# Mutating a nanobody against an Actinomycetes hydrolase

Target, a hydrolase from Actinomycetes: MVRVLIHHGWTNRRQPDVWHRHLTSSLRQAGHQVIYPQFPSTDNPILAEWQELLIAELGHLKEAGEGETVMIAHSLGCVNWMQAAASGLIDEPVDRLLLVAPADPKLLGDVPGVDLDLKKTATRDAILSSATSITLVGSDGDPWIPDGIDQTFGRHLGIESVVIPGAKHLSLADGWGYWQGVIDWVLDPNADITVR

Starting nanobody (numbered sequentially, not by an antibody scheme): QVQLQESGGGSVQAGGSLRLSCVASGSSSSMTVIDWYRQAPGKQRELVAGIFIGGTTWYGDFVKGRFTISRDNAKNTVYLQMDSLKPEDTAVYYCAALLVVGPPHPYEYWGHGTQVTVSS

Co-folded model of the target and the binder:
């Protein structure tokens, strides 16, 4: 029994063919709890509004009973989680955090409220304390993180990323409508998350 | 307590090569991340290269394939091979290590630096 919160990224509308949606359906069919909210103003997000919804839904996830808690975030959703942690808004860790294709904050200038600086020790400590286990997953050639996940995030957190070759940003436009590996990984953290 | 010691700095003419070493001591665990930074007079410190314990590497944009980072985990040592050196590579080079111990809290350690001077 797993309790999962799934956080989409910028411009995402939870369309039927995106891997977040398939993951949600697969987990619910297997009897797990999934919270997969539509974040507001997805084309013109304001981070404070995204943080408010994230924290409310995290509260609902934690009220729902017993079982492992799993947070899965994609792209801007990763930044929202990390900044929420840095702002002291995450008061109890989740058991597992999966950060998929986090976007480089230097490319998020058009998103009001983004202020994430991993050079600050307090920021790194807060992110690391937000979950018992943290996994970074991404790809080579992701235009939303041109220096790569490890240079931008992993080296500051001491977490080596898992690389899925050729996956770009793991978006629907990149062909990522189905992702067997993430389904398997939620059910067994030792599963190979890179399986497509 | 971890201590980092850089060595291998010195003077070389443009186009030459140097190999820097960073030896970590004082820990029963290998360092999770070791980065090389450099700082020239009057400039901010900048990332040169880094490496995870697992072998994944990264390089600053100015490196352009001229430097190679590697590590020998048995010796708890990281190397920076610097080829095709230019006068603008003149700086103090120092290594920094990240050790993650649980609950997760990274400990940052810095070496004292080694001078690299590249003459025209």
């Amino acid at each position: 029994m797993v309790r999962v919160l799934i956080h989409h990224g910028w411009t995402n509308r939870r369309q039927p063919d995106v891997w977040h949606r398939h993951l949600t359906s697969s987990l619910r069919q297997a009897g797990h709890q999934v919270i997969y909210p539509q974040f507001p103003s997805t084309d013109n997000p304001i981070l404070a509004e995204w943080q408010e919804l994230l924290i409310a839904e995290l509260g609902h996830l934690k009220e729902a009973g017993e079982g492992e808690t799993v947070m899965i975030a994609h792209s801007l959703g990763c930044v929202n989680w990390m900044q929420a942690a840095a702002s002291g808004l995450i008061d109890e860790p989740v058991d597992r955090l999966l950060l998929v294709a986090p976007a480089d904050p230097k490319l998020l200038g058009d998103v009001p409220g983004v202020d994430l600086d991993l050079k600050k020790t307090a920021t790194r400590d807060a992110i690391l304390s937000s979950a018992t286990s943290i996994t970074l997953v991404g790809s080579d050639g992701d235009p939303w993180i041109p220096d790569g996940i490890d240079q931008t995030f992993g080296r500051h957190l001491g977490i080596e990323s898992v690389v899925i070759p050729g996956a770009k940003h793991l978006s629907l436009a990149d062909g990522w409508g189905y992702w067997q590996g993430v389904i398997d990984w939620v059910l067994d953290p030792n599963a190979d998350i890179t399986v497509r | 307590q971890v201590q980092l010691q850089e060595s291998g700095g010195g003077s070389v003419q443009a186009g030459g090569s140097l190999r820097l070493s960073c030896v970590a001591s004082g820990s029963s665990s290998s360092m999770t991340v070791i980065d090389w930074y450099r700082q020239a007079p009057g400039k901010q410190r900048e990332l040169v290269a880094g490496i995870f314990i697992g072998g994944t590497t990264w390089y600053g944009d100015f490196v352009k394939g001229r430097f190679t980072i590697s590590r020998d985990n048995a010796k708890n040592t990281v190397y920076l091979q610097m080829d095709s050196l230019k006068p603008e590579d003149t700086a103090v080079y120092y290594c920094a290590a990240l050790l993650v111990v649980g609950p997760p809290h990274p400990y940052e350690y810095w070496g004292h630096g080694t001078q690299v001077t590249v003459s025209s």

All structures and binding outcomes here were computed, and none has experimental support.

## Step 1: Trp58Leu and Tyr59Leu

With Trp58Leu and Tyr59Leu in CDR2, the nanobody was predicted to bind far worse than the starting design, which served as the first template. Trp58 had rested against the target's Asp150, Gln151 and Arg155, while Tyr59 only grazed Gln151. The mutant could not be placed reliably on the target. Losing the broad indole face was a plausible cause, but the two mutations could not be separated.

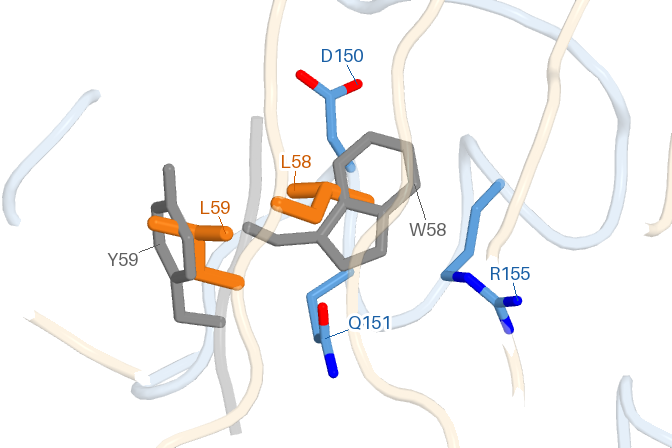
Trp58Leu and Tyr59Leu near Asp150, Gln151 and Arg155, with old side chains in gray, new ones in orange and target residues in blue. In every panel, a dashed line is a polar contact in that particular model; the description keeps to bonds found in a majority of the models.

## Step 2: Phe52Tyr

Computed binding fell sharply with Phe52Tyr. This CDR2 phenylalanine had lain across the target's Asp150, Gly154, Gly158, Ile159 and Glu160, where a helix gives way to a loop. Glycines let a ring come close to the backbone, so there may have been no room for an added hydroxyl. No dependable complex emerged.

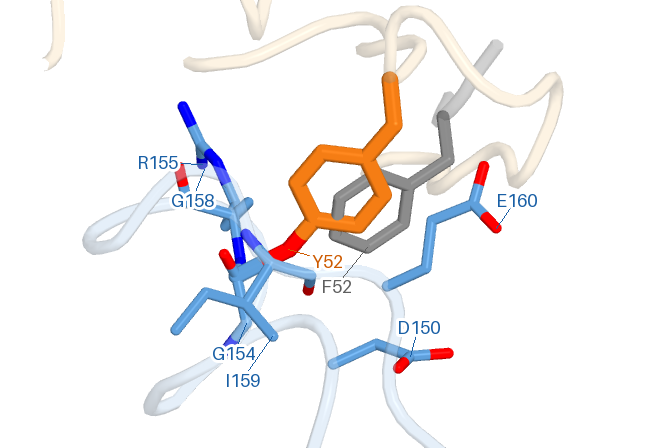
Phe52Tyr beside the target's Asp150, Gly154, Arg155, Gly158, Ile159 and Glu160.

## Step 3: Tyr59Ile

Tyr59Ile on its own scored far below the template and left the binding mode uncertain. The tyrosine's marginal contact with the target's Gln151 did not explain so large a drop. The result did show that position 59 could matter even with Trp58 intact.

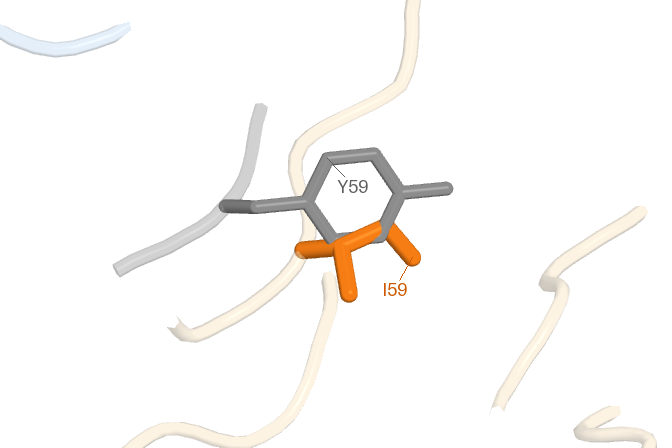
Tyr59Ile, with no target residue close enough to be drawn.

## Step 4: Phe52His

Predicted binding was much weaker with Phe52His, and no convincing pose was found. Histidine kept a flat ring, but a smaller and more polar one, probably a poor substitute against the target's Gly154, Gly158 and Ile159.

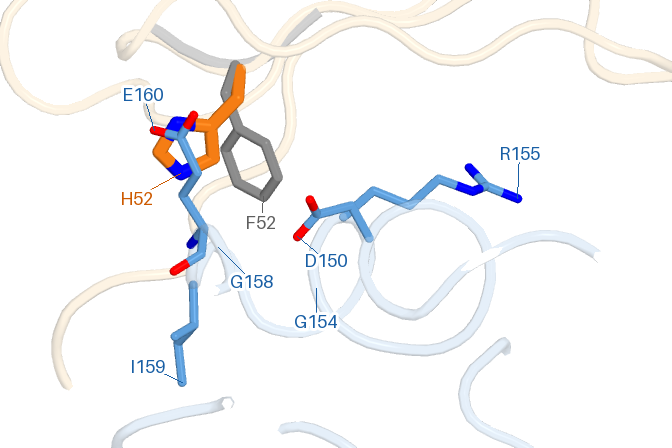
Phe52His laid onto the template's pose, with the target's Asp150, Gly154, Arg155, Gly158, Ile159 and Glu160.

## Step 5: Phe52Tyr and Gly54Ala

Pairing Phe52Tyr with Gly54Ala was expected to reduce affinity greatly. Gly54, also in CDR2, had only brushed the target's Glu160, and the mutant had no trustworthy pose. Since Phe52Tyr had fared similarly alone, the step showed only that alanine at 54 did not rescue it.

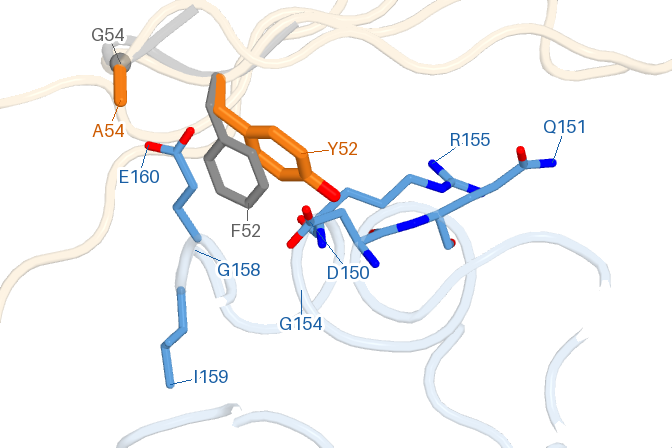
Phe52Tyr and Gly54Ala laid onto the template's pose, near the target's Asp150, Gln151, Gly154, Arg155 and Gly158 to Glu160.

## Step 6: Asp35Trp and Trp58Ser

The combination of Asp35Trp and Trp58Ser scored far below the template. Asp35 in CDR1 had formed a salt bridge with the target's Arg155, and Trp58 had packed on that same arginine. Removing both the countercharge and the ring at 58 left no credible complex, though either mutation might have been enough.

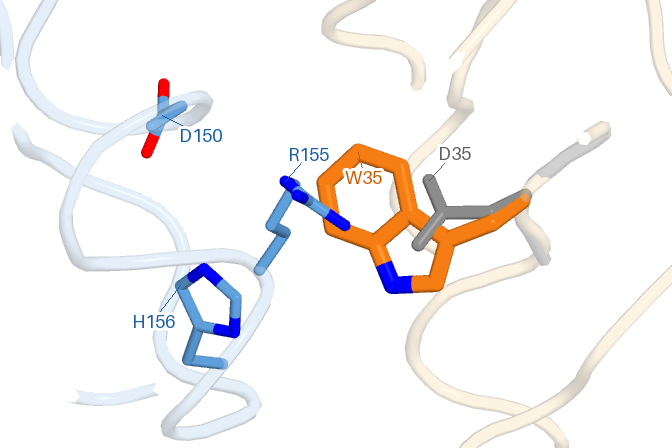
Asp35Trp laid onto the template's pose, with the target's Asp150, Arg155 and His156.

## Step 7: Trp58Tyr

The Trp58Tyr mutant was predicted to bind better and became the template. Tyrosine gave up the contact with the target's Asp150 but kept Gln151 and Arg155, and the binder's Phe52 now packed on Arg155 too. Aromatic faces suit the flat amide and guanidinium groups of these residues, and the smaller ring may have let CDR2 settle more closely around the arginine.

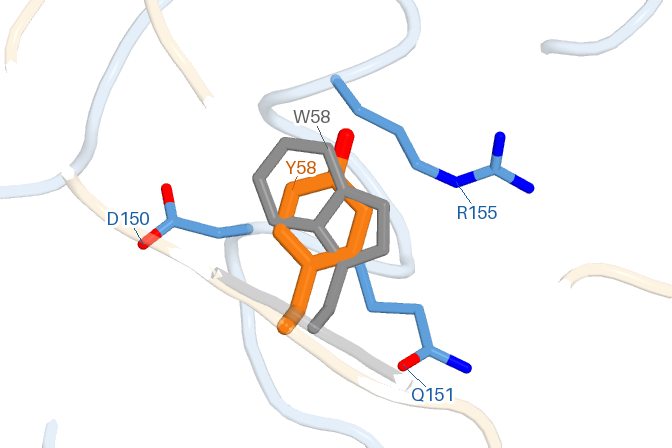
Trp58Tyr next to the target's Asp150, Gln151 and Arg155.

## Step 8: Tyr58Ser

Tyr58Ser sent computed binding steeply down. Serine still touched the target's Gln151 but no longer reached Arg155, and a new hydrogen bond from the binder's Gly54 backbone to the target's Glu160 did not compensate. Because serine also carries a hydroxyl, the comparison suggested that tyrosine's value lay in its ring.

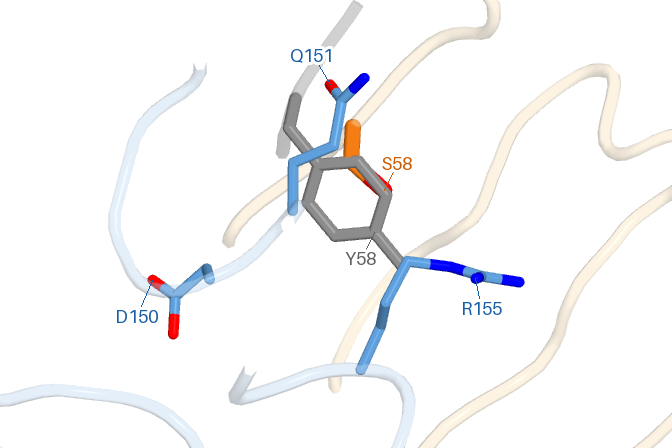
Tyr58Ser with the target's Asp150, Gln151 and Arg155.

## Step 9: Asp35Thr

Asp35Thr was predicted to bind far worse, and its position on the target became uncertain. Threonine is close to aspartate in size but neutral, so it could not keep the salt bridge with the target's Arg155. With Tyr58 still present, this pointed to the charge at 35 as important in its own right.

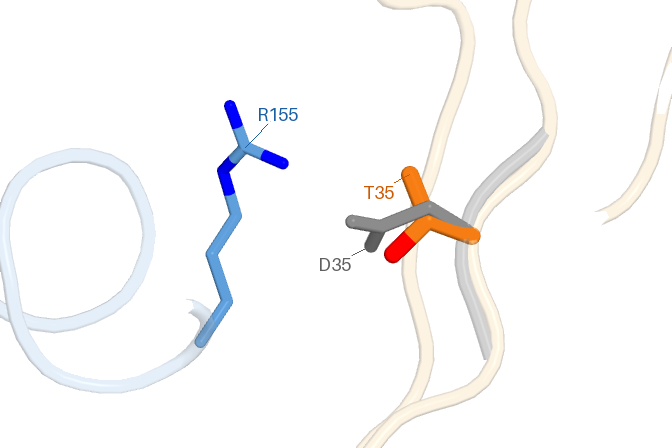
Asp35Thr laid onto the template's pose, facing the target's Arg155.

## Step 10: Thr32Asn

Predicted binding was stronger with Thr32Asn, and this CDR1 mutation was carried forward. Threonine had packed on the target's Gly158, whereas asparagine hardly reached it. The gains appeared in CDR3, where the binder's Leu98, Val100 and Pro106 picked up contacts with the target's Leu157, Leu128 and Arg124, respectively. The benefit may have been indirect, with a looser CDR1 contact letting CDR3 lie closer.

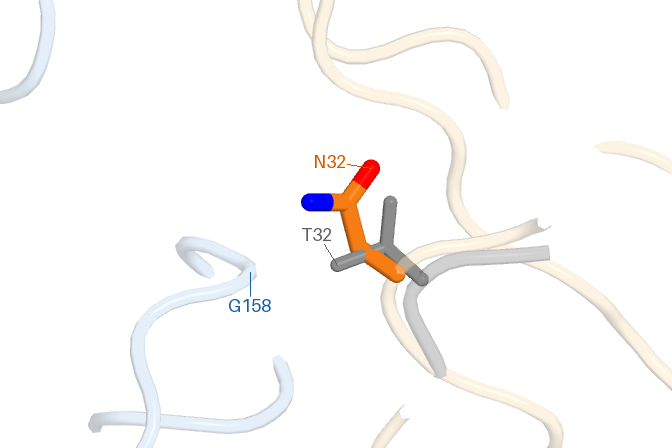
Thr32Asn beside the target's Gly158.

## Step 11: Phe52Tyr

On the updated template, Phe52Tyr again scored far lower, with no reliable pose. Phe52 by then contacted the target's Asp150, Gly154, Arg155, Ile159 and Glu160. The mutations at 32 and 58 had apparently not made this site any more welcoming to a hydroxyl.

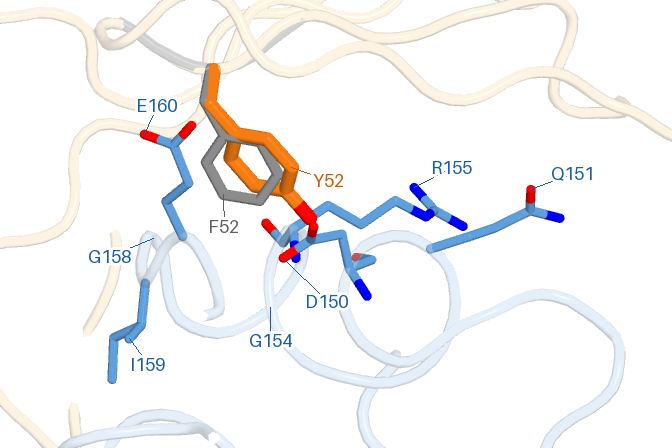
Phe52Tyr laid onto the template's pose, among the target's Asp150, Gln151, Gly154, Arg155 and Gly158 to Glu160.

## Step 12: Tyr58Arg

A large loss of affinity was expected from Tyr58Arg, which gave no convincing complex. It traded the ring lying on the target's Gln151 and Arg155 for a flexible, positive side chain. Although the target's Asp150 was nearby, lost packing and repulsion from Arg155 probably outweighed any attraction.

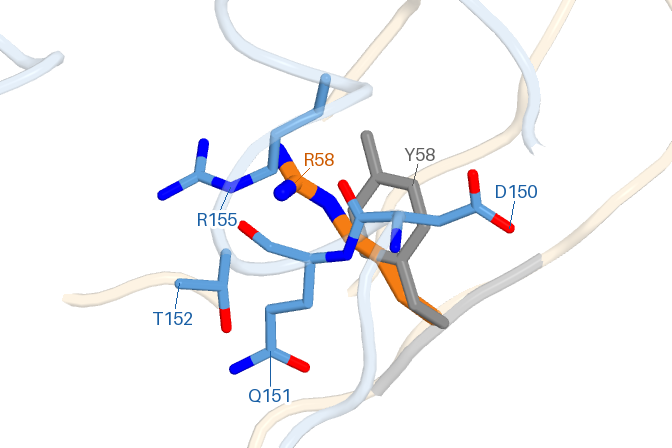
Tyr58Arg laid onto the template's pose, near the target's Asp150, Gln151, Thr152 and Arg155.

## Step 13: Tyr59Thr and Glu108Asp

Computed binding went up with Tyr59Thr and Glu108Asp, and both joined the template. Thr59 skimmed the target's Gln151 as tyrosine had, and Asp108 in CDR3 preserved the salt bridge with the target's Arg124. A shorter acid might hold that bridge with less flexibility, but the contacts did not explain the gain, and neither mutation could be credited alone. Nor did they reveal why threonine was tolerated at 59 when isoleucine, on an earlier template, was not.

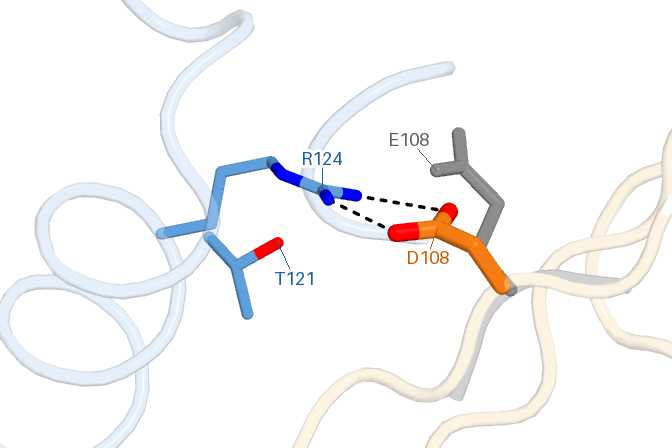
Glu108Asp with the target's Thr121 and Arg124.

## Step 14: Pro106Val

Pro106Val in CDR3 was expected to enhance affinity and was kept. Proline had packed on the target's Arg124, Asp125 and Leu128. Valine retained the Arg124 contact and made a backbone hydrogen bond to Asp125. Proline has no backbone NH to donate, so freeing that group was a likely source of the gain. The binder's His105 also gained packing on Asp125, while Leu98 lost its contact with the target's Leu157.

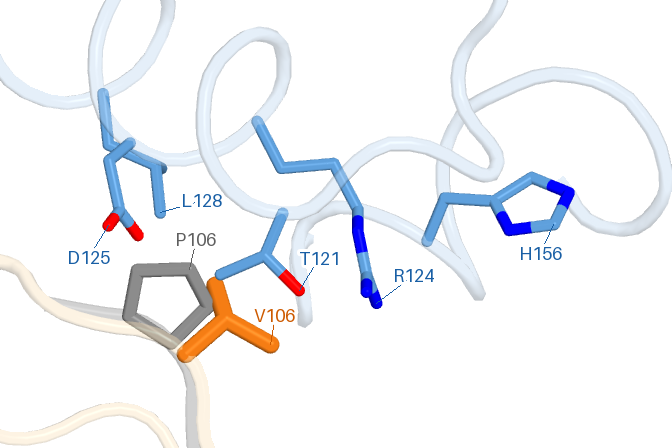
Pro106Val near the target's Thr121, Arg124, Asp125, Leu128 and His156.

## Step 15: Phe52Leu

With Phe52Leu, predicted binding was far weaker and no dependable pose remained. Leucine is hydrophobic but branched, and presumably could not reproduce the ring's flat fit over the target's Gly154, Arg155 and Ile159. Taken with tyrosine and histidine, it suggested that both shape and nonpolar character mattered here.

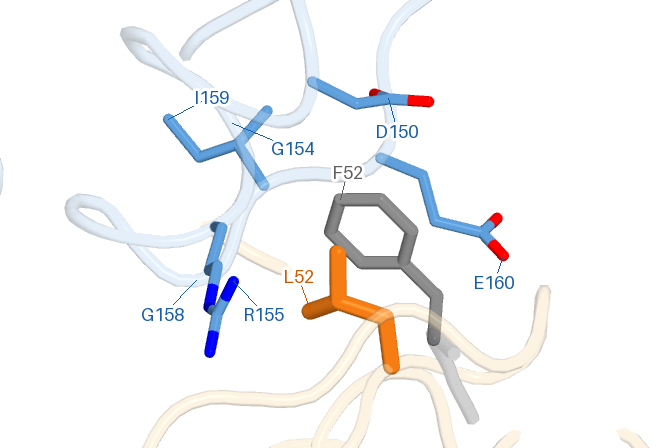
Phe52Leu beside the target's Asp150, Gly154, Arg155, Gly158, Ile159 and Glu160.

## The resulting design and what the predictions favored

The best design came from step 14 and carried Thr32Asn, Trp58Tyr, Tyr59Thr, Pro106Val and Glu108Asp. It was predicted to bind far better than the starting nanobody, with a confidently modelled interface.

Final sequence: QVQLQESGGGSVQAGGSLRLSCVASGSSSSMNVIDWYRQAPGKQRELVAGIFIGGTTYTGDFVKGRFTISRDNAKNTVYLQMDSLKPEDTAVYYCAALLVVGPPHVYDYWGHGTQVTVSS

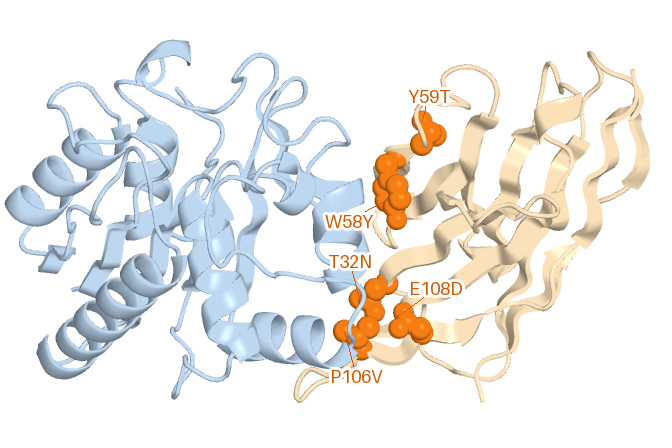
The final complex, with the target in pale blue, the binder in pale orange and side chains that differ from the start as orange spheres.

The predictions favored a binder built around the target's Arg155, with an acid at 35 to pair with it, phenylalanine at 52 to cover the adjoining glycine-containing surface, and an aromatic ring at 58, preferably tyrosine. The binder's Val33 and Leu47 also packed on this arginine, Tyr37 hydrogen-bonded to it, and Thr56 hydrogen-bonded to the target's Glu160, though none of these was varied.

On the target's helix spanning Arg124 to Leu128, the favored CDR3 offered an acid at 108 for Arg124, His105 and a free backbone NH at 106 for Asp125, and nonpolar Val100 and Pro104 for Leu128. At the edge of the interface, asparagine was preferred to threonine at 32 despite touching the target less.

The mutations to avoid, by these predictions, were tyrosine, histidine or leucine at 52, loss of the charge at 35, a small or positive side chain at 58, and isoleucine at 59.